Substitutions in a minibinder against an iron-sulfur cluster assembly protein

The target is an iron-sulfur cluster assembly protein: MSMGSDMYRQQILDHYRNPRNQGELPEPSFTHEGYNPSCGDELEFDVALDDDGETIAHVAFRGDGCAISQASASMLSEELPGMTLAEVDALDRDDILDMLGVEVTPMRIKCAVLSEKVVQDGAEIYTGDGDEADRTTTEDDA

The starting binder has 81 residues: SREYRAFVAFRRSMFRFVRLFRRLGDQEAVRRHKAFIRAFQRGTSTAESQLRALSRLRRRLGGNARARRLIAFLRGYIRSQ

Computed backbone of the complex, before any changes:
Amino acid sequence: MSMGSDMYRQQILDHYRNPRNQGELPEPSFTHEGYNPSCGDELEFDVALDDDGETIAHVAFRGDGCAISQASASMLSEELPGMTLAEVDALDRDDILDMLGVEVTPMRIKCAVLSEKVVQDGAEIYTGDGDEADRTTTEDDA
Amino acid sequence: SREYRAFVAFRRSMFRFVRLFRRLGDQEAVRRHKAFIRAFQRGTSTAESQLRALSRLRRRLGGNARARRLIAFLRGYIRSQ
Repeated sequence: MSMGSDMYRQQILDHYRNPRNQGELPEPSFTHEGYNPSCGDELEFDVALDDDGETIAHVAFRGDGCAISQASASMLSEELPGMTLAEVDALDRDDILDMLGVEVTPMRIKCAVLSEKVVQDGAEIYTGDGDEADRTTTEDDA
Repeated sequence: SREYRAFVAFRRSMFRFVRLFRRLGDQEAVRRHKAFIRAFQRGTSTAESQLRALSRLRRRLGGNARARRLIAFLRGYIRSQ
């Protein structure tokens, strides 16, 4: 196994053991939660927007679950500041898998994408394009 | 470690290019750069092939100063391996 492969796994463990932006924001623009019942993953994100109402200024997250779901949330939390909500909406599964950099089994895909889905769904609710009452789930991801 | 931190900076720079190409509306460049990322992650490309790919990106971006600085950083990392 190459040295680069070991560093990808090291990055996952680093973010799992030392999550970035873990906690809560004092006055978020929106908060949204989601879960993946297959692995018992739960995530909740606070997102604060800049004065333009479109660009992410700060994020925080909290939750529990497997190393993949937690590392994904931690890594995404470092990329979100500076992105617009439109750019968040444009993220896809491949972006998250490429960010993680490790091979993810089909079952673990649900863990990997929970973070992006929570933020995307929260943003859709905030802009009036989504359902306010529903928390995000990866139960039916294919 | 210094190697790990350099690796992390390299990885974040690669993903900044995906966002750059999306902002430019250049979907073919997005597709090609994602393929570059995946080949790098799998270890299926040589340093020479990686440097050639970055040279093509540099030519495609023309005078974009931010892109040139990012490419210079990526080339430096690849050469240091």

All structures and outcomes here come from computer prediction, not from an assay.

1. Should the binder substitution Y4V go into affinity maturation? No, it is predicted to undermine binding, so the starting design remains the reference, the best design so far. On the binder's first helix, Y4 rests against target Q10, Q11 and D14 and hydrogen-bonds to D14. Valine loses that bond and the Q11 contact, probably because it is short and has no hydroxyl.

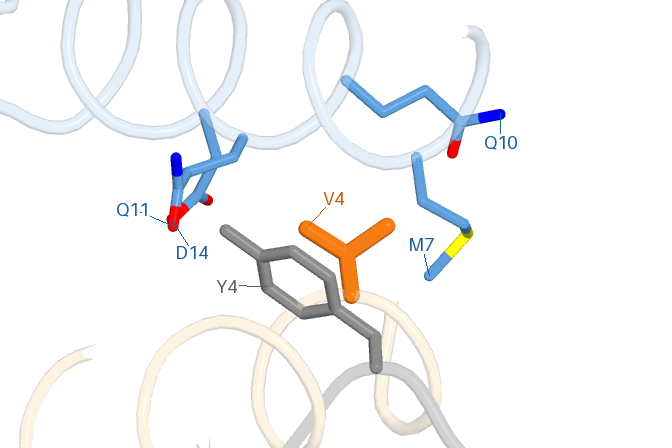
Y4V beside target M7, Q10, Q11 and D14, with the old side chain gray, the new one orange and target residues blue. These views use one predicted model apiece and draw its polar contacts as dashes; the text goes by what most predictions agree on, which may be fewer bonds.

2. Does Q41H make the binder stick better? No, predicted binding stays roughly where it was. On the second helix, histidine keeps glutamine's contacts with target Y8 and G101 and exchanges a hydrogen bond to the D98 backbone for packing against that residue, apparently an even trade.

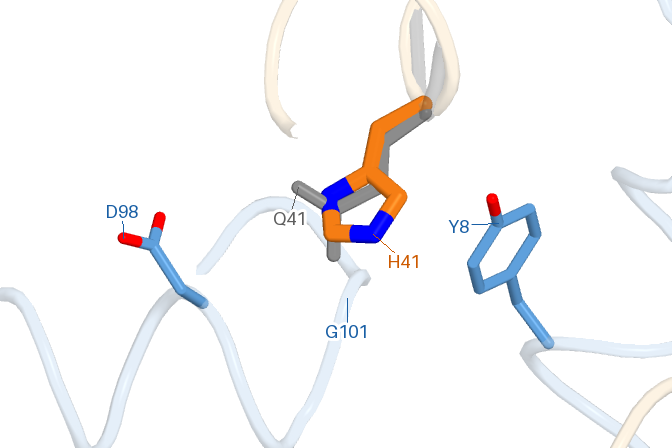
Q41H with target Y8, D98 and G101.

3. Suppose V8N is introduced: what happens to binding? The prediction is for little change. Both valine and asparagine only graze target Q11 from the first helix, so there seems to be little to gain or lose.

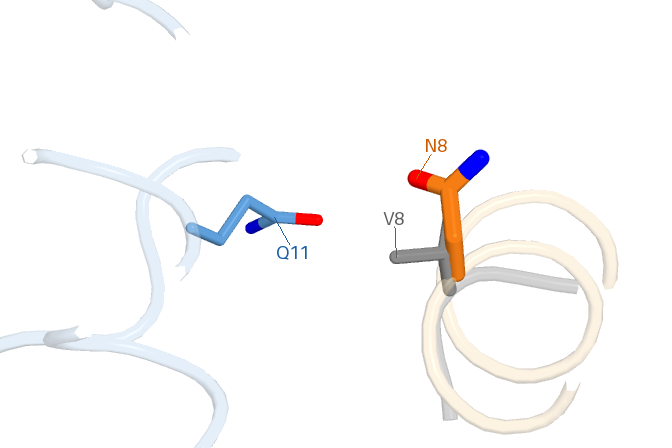
V8N with target Q11.

4. Is Y4L/F15K tolerated without loss of affinity? No, predicted affinity falls sharply. Leucine cannot make tyrosine's hydrogen bond to target D14, and lysine replaces a first-helix ring lying against target M99. The variant cannot be placed reliably on the target, so its contacts are unknown, and neither substitution can be blamed alone.

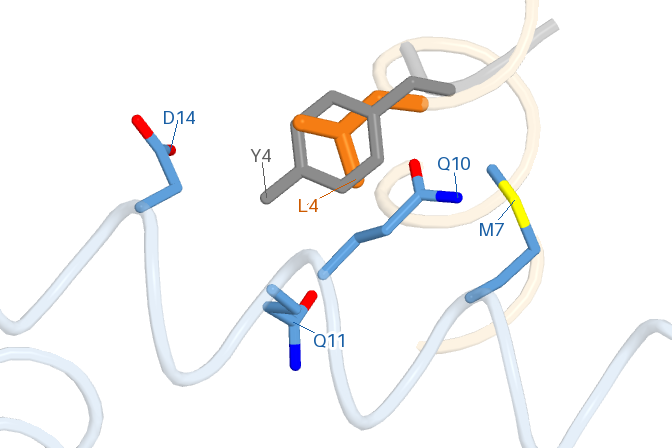
Y4L with target M7, Q10, Q11 and D14.

5. Is the R22K variant predicted to be the better binder? Yes, and it becomes the reference. Lysine keeps arginine's salt bridge from the first helix to target D95, so the local contact does not explain the gain. Shifts elsewhere may contribute: binder Y4 reaches target M7, and binder R11 picks up target M75 and E79 while losing its bond to the M99 backbone.

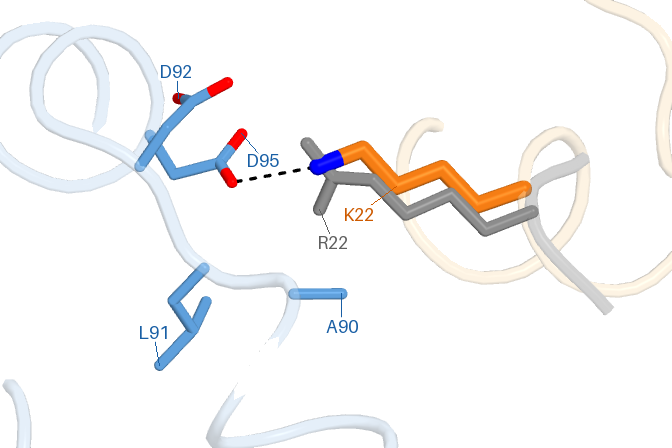
R22K with target A90, L91, D92 and D95.

6. Does F15H/Q41N belong in affinity maturation? Yes, it is predicted to boost binding, and both substitutions enter the reference. H15 stays against target M99, leaves E79, and packs against D98 while bonding to its backbone. N41 preserves glutamine's contacts and adds a hydrogen bond to target Y8. Either new bond could help, but their effects are not separated.

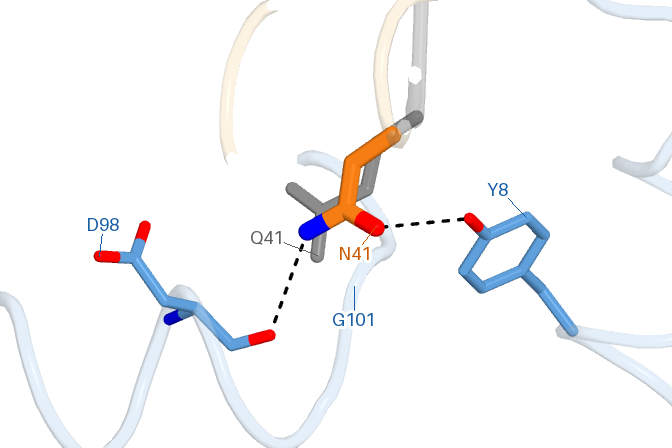
Q41N with target Y8, D98 and G101.

7. Does F7Y/R38E tighten the binder's hold? No, computed binding is much worse. On the first helix, tyrosine retains phenylalanine's packing with target M7 and Y8 and adds a bond to the G4 backbone. On the second, glutamate replaces arginine's salt bridges to target D94 and D98 with a nearby negative charge. Repulsion is the likely cause, though R38E is not tested alone.

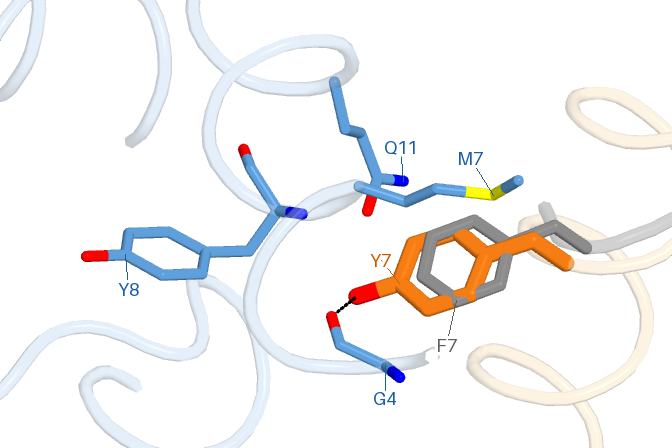
F7Y with target G4, M7, Y8 and Q11.

8. What happens to binding with Y4N/K34Y? It is expected to weaken greatly. The variant removes the ring lying along target Q10, Q11 and D14, as well as a second-helix charge paired with target D95. Both losses could matter, but the modelled complex is too uncertain to show what the new side chains do.

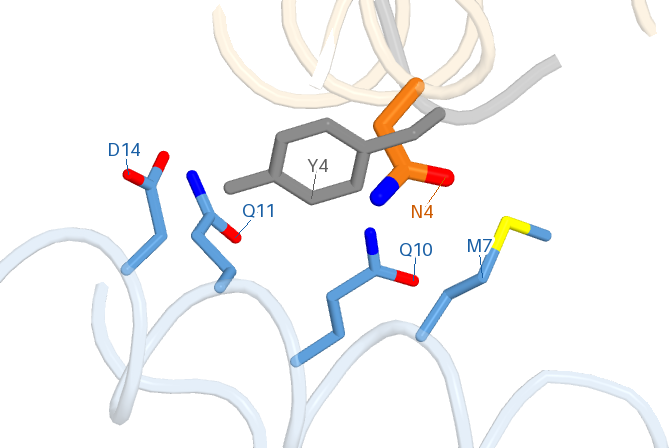
Y4N, overlaid on the reference's pose, with target M7, Q10, Q11 and D14.

9. Can the binder take H15F/L70Y without losing affinity? Yes, predicted affinity even improves, making this the reference. The restored phenylalanine gives up histidine's bond to the target D98 backbone and lies against E79, D95 and M99. Binder position 70, on the fourth helix, has no lasting target contact with either side chain. Packing at 15 or an effect within the binder at 70 could be responsible.

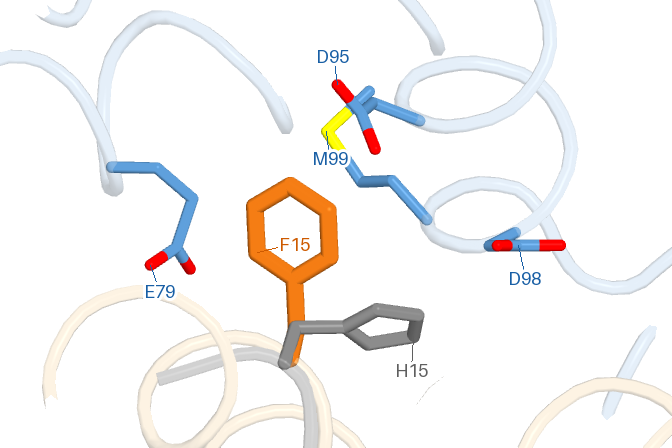
H15F with target E79, D95, D98 and M99.

10. Is F21L predicted to bind better than the reference? Yes, and it is carried forward. Neither side chain at this first-helix position makes sustained contact with the target. Binder R19 gains a bond to the target E79 backbone while binder R12 loses contacts with target E78 and E79, which leaves the improvement without a clear explanation.

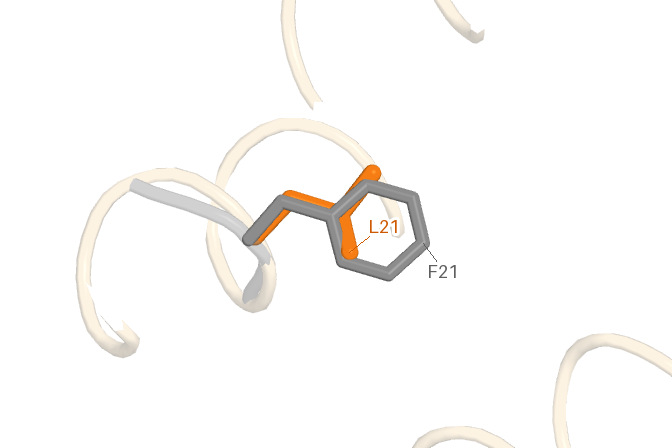
F21L, with no target residue near enough to be drawn.

11. Should F7Y/R38E go into affinity maturation on this newer reference? No, it is again predicted to undermine binding. Tyrosine keeps the packing with target M7 and Y8, now bonding to the Y8 backbone. Binder E38 forfeits the salt bridge to target D98 and sits near both D94 and D98, pointing once more to charge repulsion.

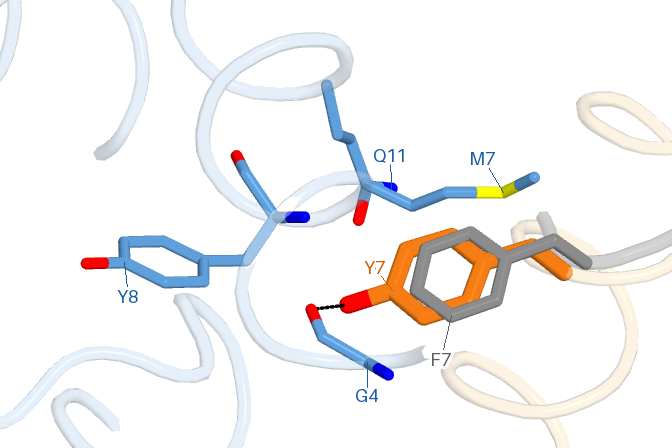
F7Y with target G4, M7, Y8 and Q11.

12. Does R11G/N41T help the binder stick? No, it makes modelled binding worse. From the first helix, R11 packs against target Y8 and hydrogen-bonds to Q11 and the backbones of D98 and M99; glycine keeps none of this. Threonine still touches target Y8 and G101 but lacks asparagine's bonds to Y8 and D98. The loss plausibly reflects this dismantled network, with each substitution's share unknown.

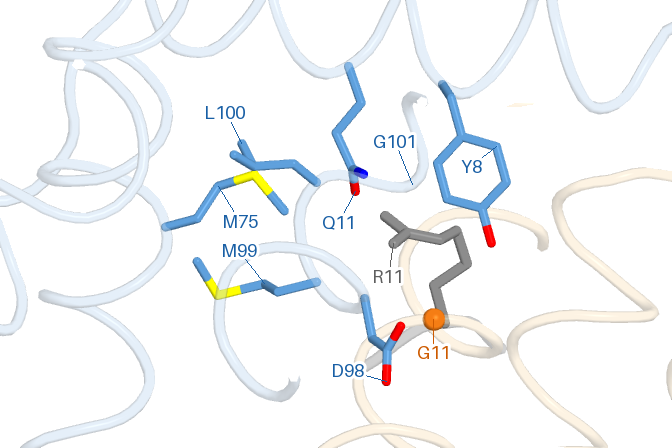
R11G with target Y8, Q11, M75 and D98 through G101.

13. Suppose the binder carries F7W/K34R: how does binding respond? Hardly at all, by prediction. Tryptophan keeps the packing with target M7 and Y8 and extends to Q11, while arginine bridges to target D92 as well as D95. The added contacts bring no evident net benefit, and the reference stands.

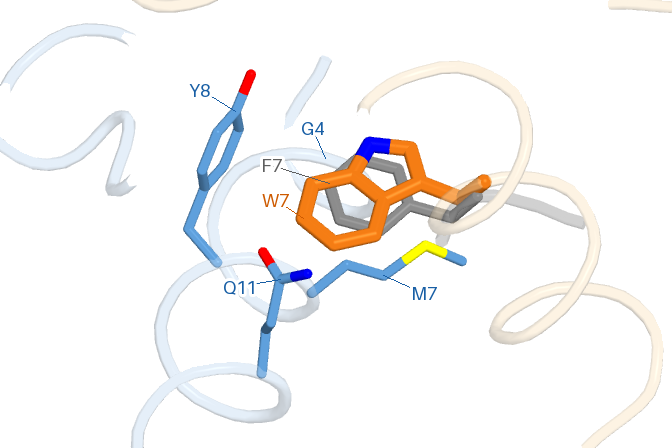
F7W with target G4, M7, Y8 and Q11.

14. Is F15M/R38H tolerated? Yes, with predicted affinity about unchanged, though it is not carried forward. Methionine stays against target M99 and touches D98 in place of E79. Histidine swaps arginine's salt bridge with target D98 for hydrogen bonds to D94 and D98, suggesting that a hydrogen-bonding partner can also suit this acidic pair.

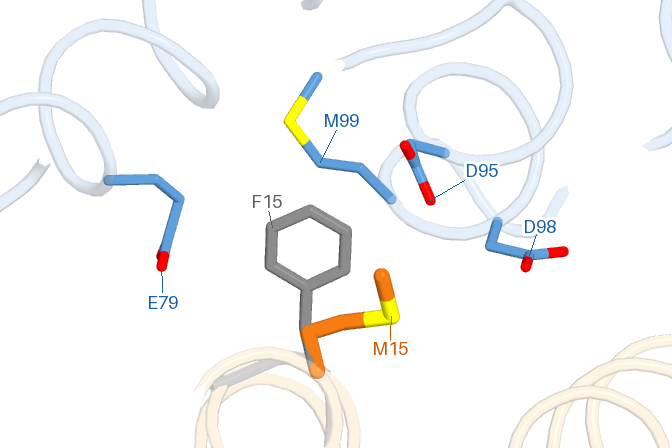
F15M with target E79, D95, D98 and M99.

15. Is R19H/K34R predicted to be the stronger binder? No, it comes out comparable. On the first helix, histidine gives up arginine's contacts with target E79, M83 and E87 and settles against L91. Binder R34 again adds a salt bridge to target D92. The changes may offset each other, or each may matter little.

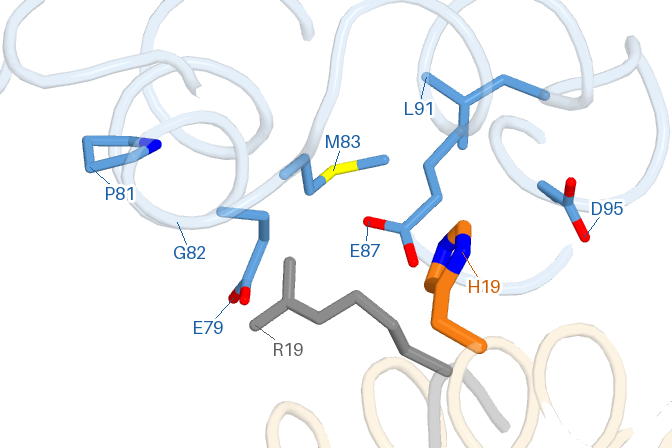
R19H with target residues including E79, M83, E87 and L91.

16. Is F15R worth including in affinity maturation? It is optional, since predicted binding is about the same, and the reference keeps phenylalanine. Arginine maintains the contact with target M99 and turns packing against E79 into a salt bridge. Positive charge at binder position 15 is therefore unlikely by itself to explain the Y4L/F15K result.

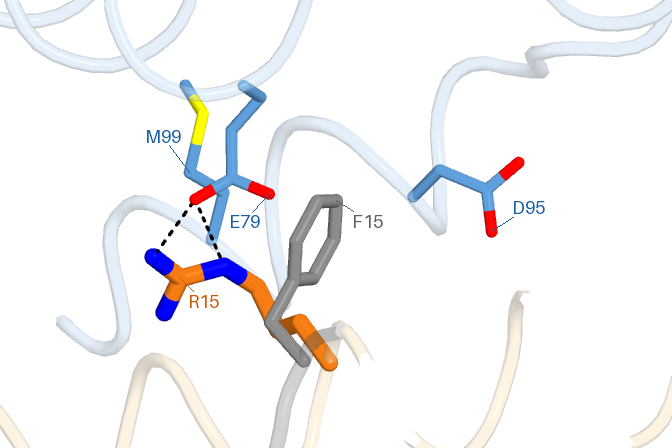
F15R with target E79, D95 and M99.

17. Does F7E give the binder a better grip? No, computed binding is worse. Glutamate still touches target M7 but loses Y8, and binder R11 loses its bond to the target D98 backbone. A carboxylate is probably a poor replacement for a ring against methionine and tyrosine side chains.

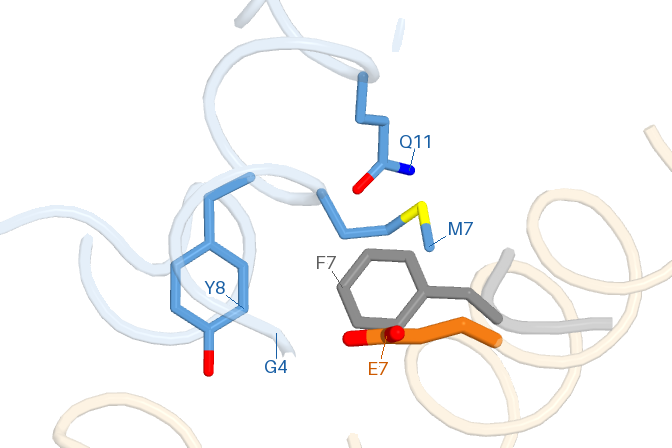
F7E with target G4, M7, Y8 and Q11.

The best design overall is variant 10, which differs from the start by F21L/R22K/Q41N/L70Y and is predicted to bind far better: SREYRAFVAFRRSMFRFVRLLKRLGDQEAVRRHKAFIRAFNRGTSTAESQLRALSRLRRRLGGNARARRYIAFLRGYIRSQ

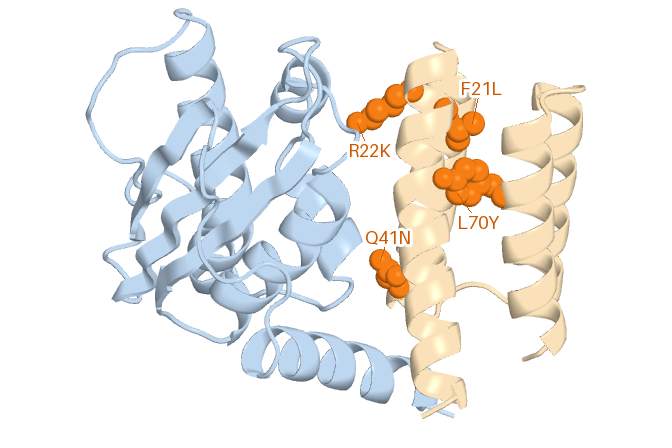
The final complex, with the target pale blue, the binder pale orange and side chains that differ from the start as orange spheres.

The predictions favor a binder that brings aromatic rings to the target's N-terminal helix and positive or hydrogen-bonding side chains to its acidic surface. Binder position 4 does best with tyrosine, which both packs and bonds to target D14. Position 7 favors a ring against target M7 and Y8, with tryptophan accepted alongside K34R. Position 15 is more permissive, and phenylalanine, methionine and arginine all reach target M99.

Binder R11 and N41 link target Y8 to the backbone around D98. Binder R12, R16, R19 and R23 cover the target stretch from E78 to E87, while binder K22, K34 and R38 pair with target D95 and D98. Away from the interface, the predictions favor binder L21, and Y70 is supported only together with the return of F15.

The predictions argue against small replacements for binder Y4, glutamate at position 7 and probably at 38, and stripping the hydrogen bonds from positions 11 and 41 together. Extra contacts alone, such as another salt bridge from position 34, do not ensure better predicted binding.